Scientist: The target is a plasmid stabilization system protein from Alphaproteobacteria: MNVNFTPQAIADLGEIHIRISQFDRNAADRVLSRIRQVIEIFESFPLLGREGGVEDTREFAISGLPYTIVYRILSPSDLDILTIVHQRKLYPPQED

The starting antibody, with heavy (HC) and light (LC) chains each numbered sequentially, is: VH: QVQLVQSGAEVKKPGSSVKVSCKTSGGTVTDPDSNWVRQAPGQGPEWMGRVDPKYGETNYAQKFQGRITITADKSTSTAYMELSSLTSEDTAIYYCARTLKRGLNQYLLYWGQGTLVTVSS VL: QSVLTQPPSASGTPGQRVTISCSGSSSNFIFSSVNWYQHLPGTAPKLLMSSDGSRPSGVPARFSGSKSGTSASLAISGLRSEDEADYYCASRDSVLNEWVFGGGTKLTVL

This is the structural model for those sequences.
């Protein structure tokens, strides 16, 4: 499964890193590393996330971090990461 | 060992086309992408495009869109890059390169020897 | 799209440690790993290593890479005369599914 990223998803990842780096750059690097590791799971297990509030989307809440990965399976070979949202953001449905 | 062998140097006139071949030998190549990168004199490398030989999907840099065609022939383990409407700015060494993938990380690991294309009148 | 920035030259003496920087300004660069290539005249570029810790077979351990945020670095310890070459950084644009290269750094061993 090829994993691709939308402009929004890359912007979200950059924003997460920038905000955490203001306080702790090593923590910022670790958070992005953790998010990357979770996304890599989707290459083998694309159905791991639950069906999302938006049709044709899936959502995976990252254990131990306040982030949810929103993604979409486009074809047998391609998956798009749509956005990385903070769990307290208004995005239906909300999970904790 | 995996080796990529490219076709020989070419001298072309402005307005013509060039087609460079890249044959993979020394094993079975299963990597999904065959990439093309060129390097003009005094400049850094420039990625041109790719083909996924498994699904036939192509992806071209916007600069070359409309005048580049990249294809692959699985039966001969050969990829091709054709560039049309050549100008003197297309004078460069053209490389094929194959992707190795480890998780989300990708690498242009295997490279051909390069093909010099000279465009002059 | 951001272009990767490298110093045009670097130098060192045998036995020294030299670093070559690479920077990008995009969120894509922040997320992506950075790959380093050694390029000798008349040959194809050779992948040295990646900021993700990957190293092809046969590349000496004295080459190392790191990356944080908008900056990546190639370090060469125990500098040798055969390390005199051009060095390029590259990253993959995960949105466009393209490769972006730096302009290169010419390393001179004094």
């Amino acid at each position: 499964m090829n994993v691709n990223f939308t402009p929004q998803a890359i912007a979200d990842l950059g924003e997460i890193h920038i905000r955490i780096s203001q306080f702790d750059r090593n923590a910022a690097d670790r958070v992005l590393s953790r998010i990357r590791q979770v996304i890599e799971i989707f290459e083998s297990f694309p159905l791991l996330g639950r069906e999302g509030g938006v049709e044709d989307t899936r959502e995976f809440a990252i254990s131990g971090l306040p982030y949810t990965i929103v993604y979409r399976i486009l074809s047998p070979s391609d998956l798009d990461i749509l956005t990385i949202v903070h769990q307290r953001k208004l995005y239906p449905p909300q999970e904790d | 060992q995996v080796q990529l062998v490219q076709s020989g140097a070419e001298v072309k006139k402005p307005g013509s086309s060039v087609k460079v071949s890249c044959k993979t030998s020394g094993g079975t190549v299963t990597d999904p992408d065959s990439n093309w990168v060129r390097q003009a004199p005094g400049q850094g490398p420039e990625w041109m495009g790719r083909v996924d030989p498994k699904y036939g999907e192509t992806n071209y840099a916007q600069k070359f869109q409309g005048r580049i065609t990249i294809t692959a022939d699985k039966s001969t383990s050969t990829a091709y890059m054709e560039l049309s409407s050549l100008t003197s700015e297309d004078t460069a060494i053209y490389y094929c390169a194959r992707t190795l993938k480890r998780g989300l990380n990708q690498y242009l690991l295997y490279w051909g020897q390069g093909t010099l294309v000279t465009v002059s009148s | 799209q951001s272009v990767l920035t490298q110093p045009p030259s670097a130098s060192g003496t045998p036995g020294q440690r030299v670093t070559i920087s690479c920077s990008g300004s995009s969120s894509n660069f922040i997320f992506s790993s950075v790959n380093w290539y050694q390029h000798l005249p008349g040959t194809a570029p050779k992948l040295l290593m990646s900021s993700d810790g990957s190293r092809p077979s046969g590349v000496p351990a004295r080459f190392s890479g790191s990356k944080s945020g908008t900056s990546a670095s190639l370090a060469i310890s125990g500098l040798r005369s055969e390390d005199e070459a051009d060095y390029y950084c590259a990253s993959r644009d995960s949105v466009l599914n393209e490769w972006v290269f730096g302009g290169g750094t010419k390393l001179t061993v004094l």

All structures and binding effects here are computed predictions, not laboratory measurements.

What does HC L104→I / LC I30→A do?

Colleague: Predicted affinity decreases sharply. HC L104, in CDR-H3, lies against target V3, F5, R36, I39 and E40. Isoleucine loses V3, and its backbone hydrogen bond moves from target E40 to E43. In CDR-L1, the small alanine trades target H17 and I18 for D29, and the antibody shifts. Either substitution could be responsible, and the starting design remains the current lead.

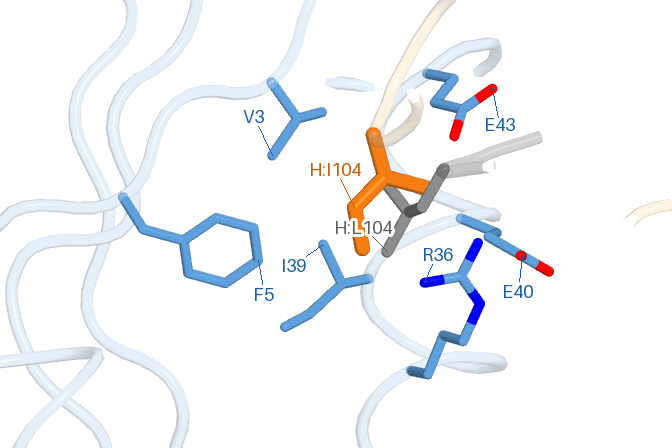
HC L104→I near target V3, F5 and I39, with the old side chain gray, the new one orange and target residues blue. Here and below, any dashes link polar atoms that lie close in one sampled model; only those that persist from model to model count as bonds in the text.

Scientist: And HC G103→Y / LC V95→N?

Colleague: That is predicted to bind far more weakly, with no reliable placement on the target. HC G103 only grazes target E40 and E43, and tyrosine may crowd the loop. LC V95, in CDR-L3, covers target P7 and I10, a nonpolar patch that probably suits asparagine poorly.

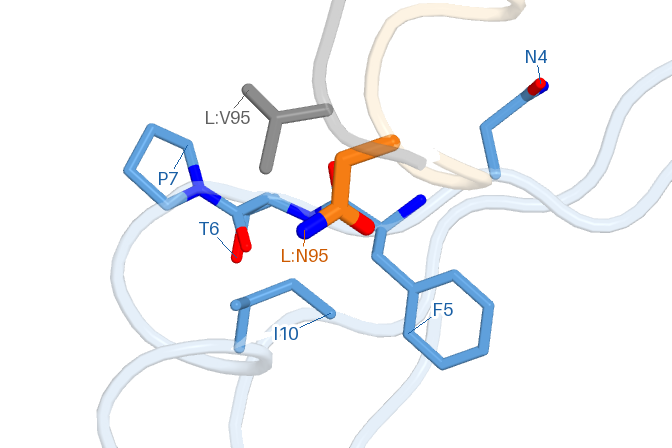
LC V95→N, overlaid on the earlier pose, beside target P7 and I10.

Scientist: What about LC F31→Y / LC V95→F?

Colleague: It is expected to be a much weaker binder, and its position is uncertain. LC F31 nestles among target F5, I10, L13 and R36, where an added hydroxyl might lack room or a partner. Phenylalanine may also be too bulky in place of LC V95.

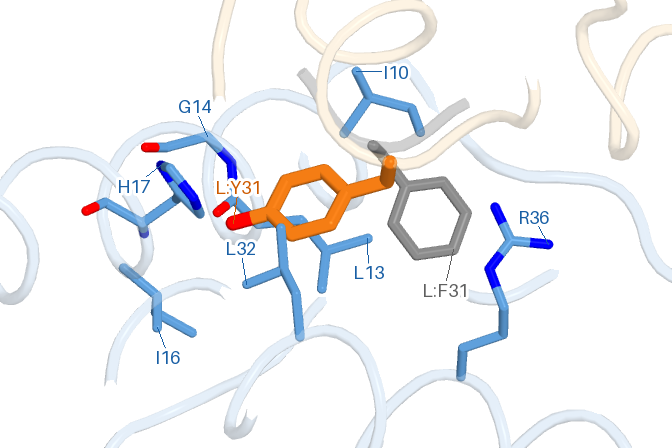
LC F31→Y, overlaid on the earlier pose, near target I10, L13 and R36.

Scientist: The next step is LC F31→P / LC S94→A.

Colleague: This is predicted to weaken binding greatly. Proline keeps target F5, I10 and the backbone hydrogen bond to R36, but no longer packs against L13 or R36. LC A94 touches target F5, as serine does. Losing the aromatic ring is a plausible cause, though it isn't tested alone.

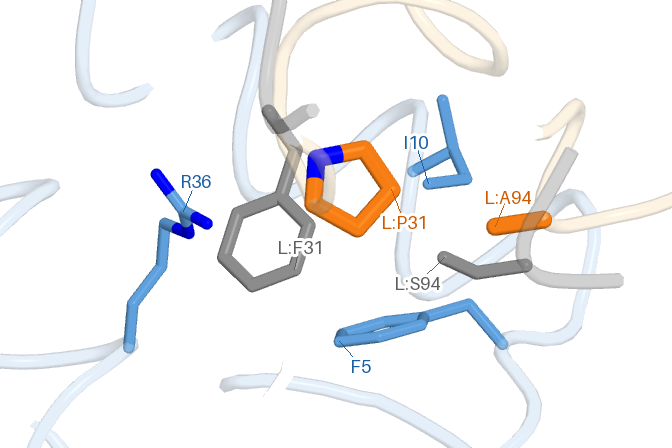
LC F31→P / LC S94→A near target F5, I10 and R36, with the old binder overlaid on the new pose.

Scientist: How does LC S27→N / LC V95→F fare?

Colleague: Predicted affinity decreases steeply, and no dependable complex emerges. Both original residues rest on target I10, so enlarging them may crowd that helix.

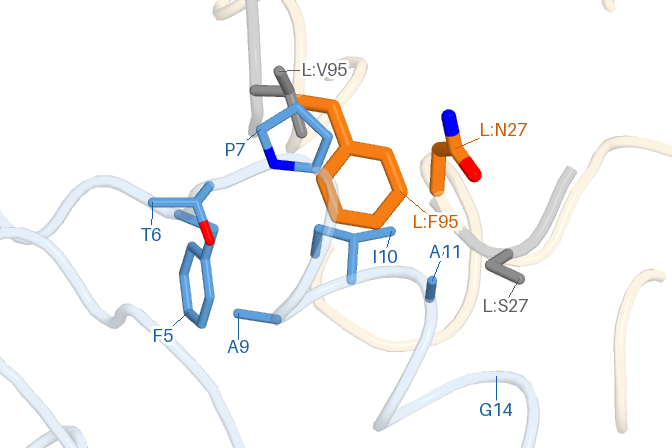
LC S27→N / LC V95→F, overlaid on the earlier pose, around target P7 and I10.

Scientist: What happens with HC L104→F / LC W99→Y?

Colleague: The pair is predicted to bind much worse. Phenylalanine reaches the same target residues as leucine, but the backbone hydrogen bond to target E40 disappears, perhaps because the ring displaces the loop. LC position 99 makes no lasting contact either way, so any effect there is probably indirect.

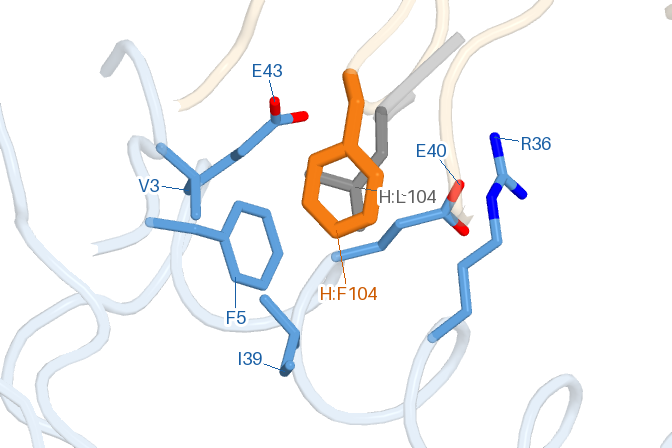
HC L104→F among target V3, F5, R36, I39 and E40.

Scientist: And HC G103→V / LC F31→Y?

Colleague: It is predicted to bind far more weakly, without a trustworthy docking arrangement. Valine restricts a backbone that may need glycine's flexibility, while tyrosine brings a polar group toward target F5 and L13. Their effects can't be separated.

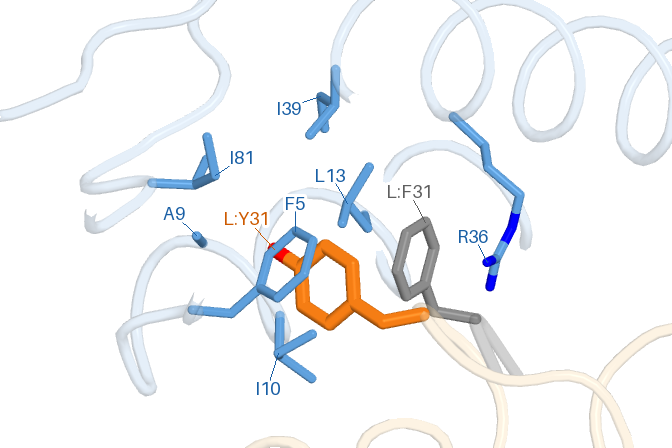
LC F31→Y, overlaid on the earlier pose, beside target F5, L13 and R36.

Scientist: What does LC S32→T / LC S94→Y give?

Colleague: Predicted affinity decreases, though less drastically. Threonine, like serine, just brushes target R36. Tyrosine keeps target F5 and adds L13, but the antibody shifts, and framework residue LC S68 loses its hydrogen bonds to target R25 and D29. The ring may gain its contact at the expense of overall fit.

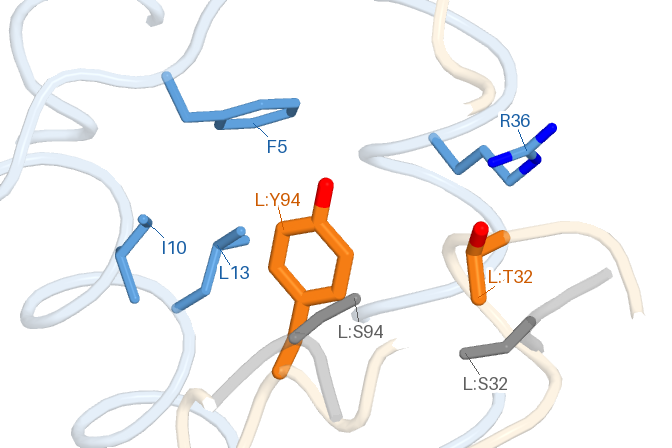
LC S32→T / LC S94→Y near target F5, L13 and R36, with the old binder overlaid on the new pose.

Scientist: How about HC L104→F / LC V95→I?

Colleague: That is expected to be a far weaker binder, and it can't be placed with confidence. Both substitutions stay hydrophobic while adding bulk, against target F5 and I39 for HC and target P7 and I10 for LC. Shape may matter as much as hydrophobicity.

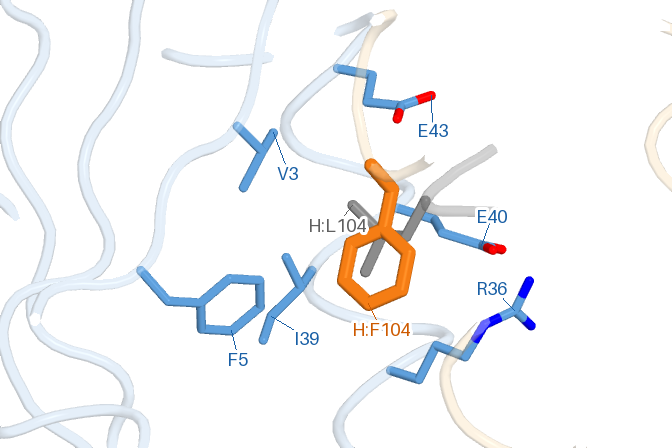
HC L104→F near target V3, F5 and I39.

Scientist: Then HC N105→Y / LC I30→Y?

Colleague: Predicted affinity is essentially unchanged. LC Y30 spreads over target L13, G14, H17 and L32, but HC Y105 gives up asparagine's hydrogen bond to target R36, and LC F31 loses its own. HC R50 gains a salt bridge to target D78. Gains and losses may cancel, and the starting design is still the current lead.

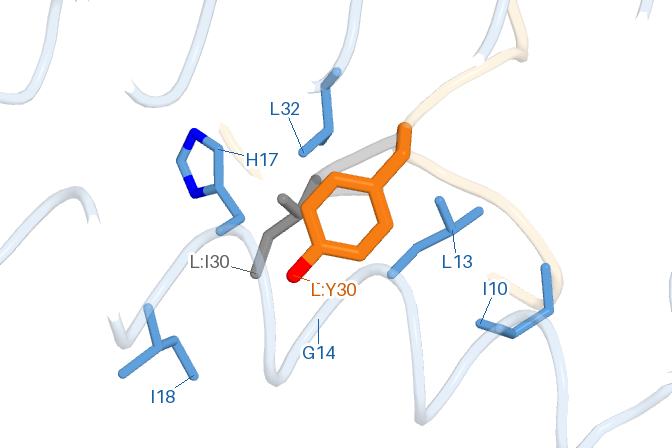
LC I30→Y beside target L13, G14, H17 and L32.

Scientist: What about HC L104→H / LC I30→H?

Colleague: These are predicted to weaken binding severely, leaving the complex poorly defined. Polar imidazoles replace aliphatic side chains that pack against target F5 and I39, and H17 and I18, respectively. Burying them may be costly.

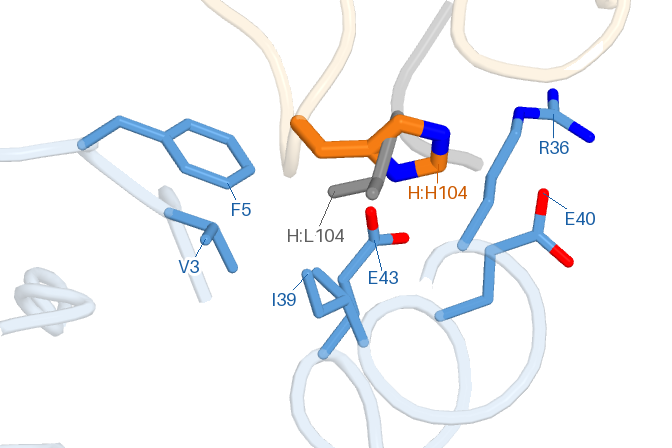
HC L104→H near target F5, R36 and I39.

Scientist: The next step is HC T30→S / HC D52→N.

Colleague: Predicted affinity increases, and this becomes the current lead. Neither original residue holds onto the target, and afterwards HC N52, in CDR-H2, merely skims target S77. The antibody shifts, with HC D33 hydrogen bonding to target N2, HC E57 to target S75, and HC Y55 resting on target P76. Some light-chain contacts lapse, and LC I30 now sits on target L13. Removing a negative charge near target D78 may help, but that is only an inference.

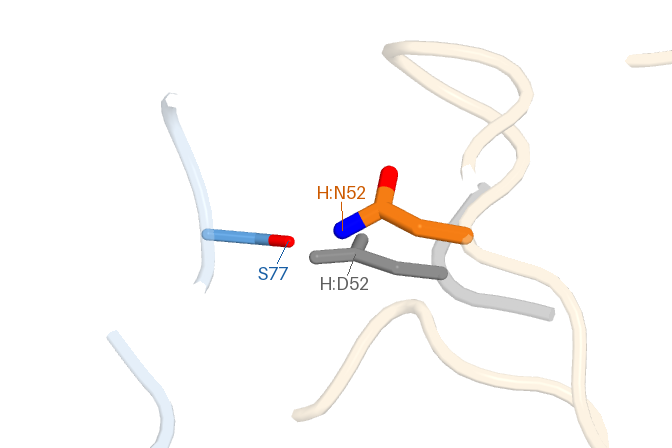
HC D52→N beside target S77, with the old binder overlaid on the new pose.

Scientist: On that background, what does HC P53→R / LC I30→F do?

Colleague: It is predicted to bind more tightly, so both substitutions carry forward. Phenylalanine extends the contact from target L13 to G14, H17 and L32, and the glycine probably leaves room for a flat ring. Tyrosine covers the same patch in the earlier, neutral pair. HC position 53 stays off the target, although it could contribute through loop shape.

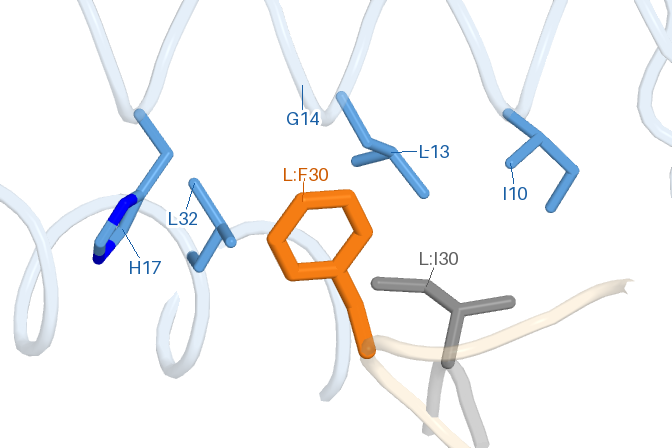
LC I30→F beside target L13, G14, H17 and L32.

Scientist: And LC F31→H / LC R92→L?

Colleague: Predicted affinity decreases dramatically, with no credible binding position. In the current lead, LC F31 lies among target F5, L13, L32 and R36, a setting that likely disfavors histidine. LC R92 hydrogen bonds to target N4 and the backbone of V3, which leucine's side chain cannot do.

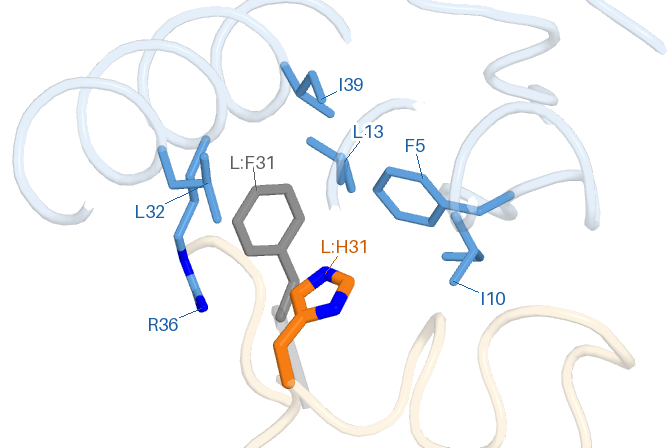
LC F31→H, overlaid on the earlier pose, among target F5, L13, L32 and R36.

Scientist: What comes of HC Y55→A / HC L104→F?

Colleague: This is predicted to bind much worse, and where it sits is unclear. Alanine removes the ring that covers target P76, while phenylalanine again replaces the leucine against target F5 and I39. The current lead stands.

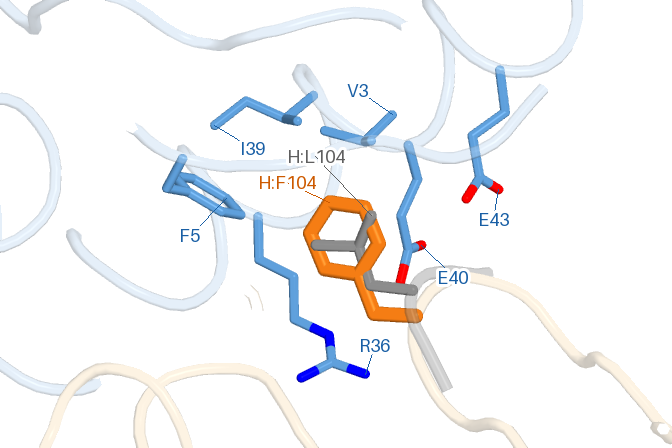
HC L104→F beside target V3, F5, I39 and E40.

Scientist: How does HC R53→L / LC N97→K fare?

Colleague: It is predicted to strengthen binding and becomes the current lead. Lysine, in CDR-L3, keeps asparagine's packing on target N4 and exchanges a hydrogen bond to D78 for a salt bridge with D80. A positive charge plausibly suits this acidic strand, though LC R92 loses its bond to the target V3 backbone. HC position 53 still makes no steady contact, so its share is unknown.

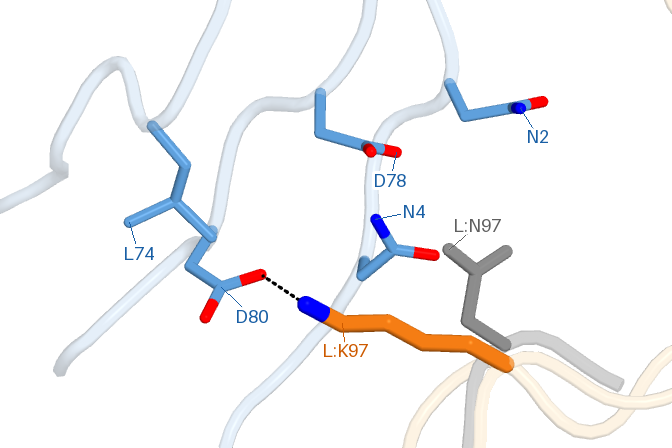
LC N97→K near target N4, D78 and D80.

Scientist: Which design is best overall?

Colleague: That last one, which is expected to be a much stronger binder than the start and has a confidently modelled interface. It carries HC T30→S / HC D52→N / HC P53→L / LC I30→F / LC N97→K: VH: QVQLVQSGAEVKKPGSSVKVSCKTSGGTVSDPDSNWVRQAPGQGPEWMGRVNLKYGETNYAQKFQGRITITADKSTSTAYMELSSLTSEDTAIYYCARTLKRGLNQYLLYWGQGTLVTVSS VL: QSVLTQPPSASGTPGQRVTISCSGSSSNFFFSSVNWYQHLPGTAPKLLMSSDGSRPSGVPARFSGSKSGTSASLAISGLRSEDEADYYCASRDSVLKEWVFGGGTKLTVL

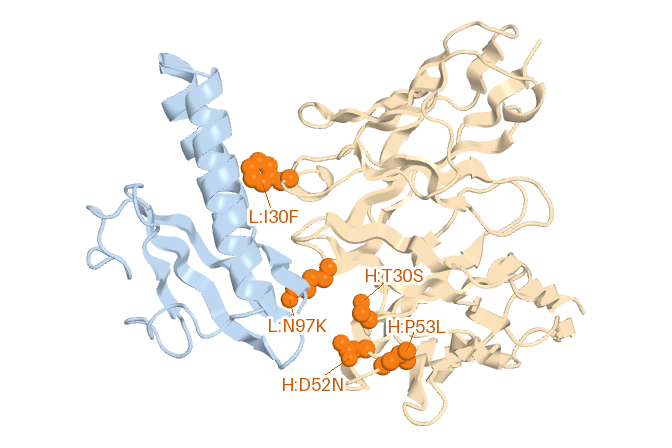
The final complex, with the target pale blue, the antibody pale orange and side chains that differ from the start as orange spheres.

Scientist: So what does this target want from a binder?

Colleague: The predictions favor a closely fitted hydrophobic center: leucine at HC 104 against target V3, F5 and I39, phenylalanine at LC 31 against target F5, L13, L32 and R36, and valine at LC 95 against target P7 and I10. Aromatic rings suit LC 30, finally on target I10, L13 and L32, and HC 55, on target P76.

Around that center, they favor positive charges at HC 50 and LC 97, facing target D78 and D80, and a neutral residue at HC 52. They also keep hydrogen bonds from HC N105 to target R36, LC R92 to target N4, and HC D33, K101 and Q106 to target N2.

They argue against extra bulk, polarity or altered shape at HC 104, LC 31 and LC 95, and against replacing HC G103, since every variant changing those positions is predicted to bind far worse. All substitutions come in pairs, however, so each single-position preference remains an inference.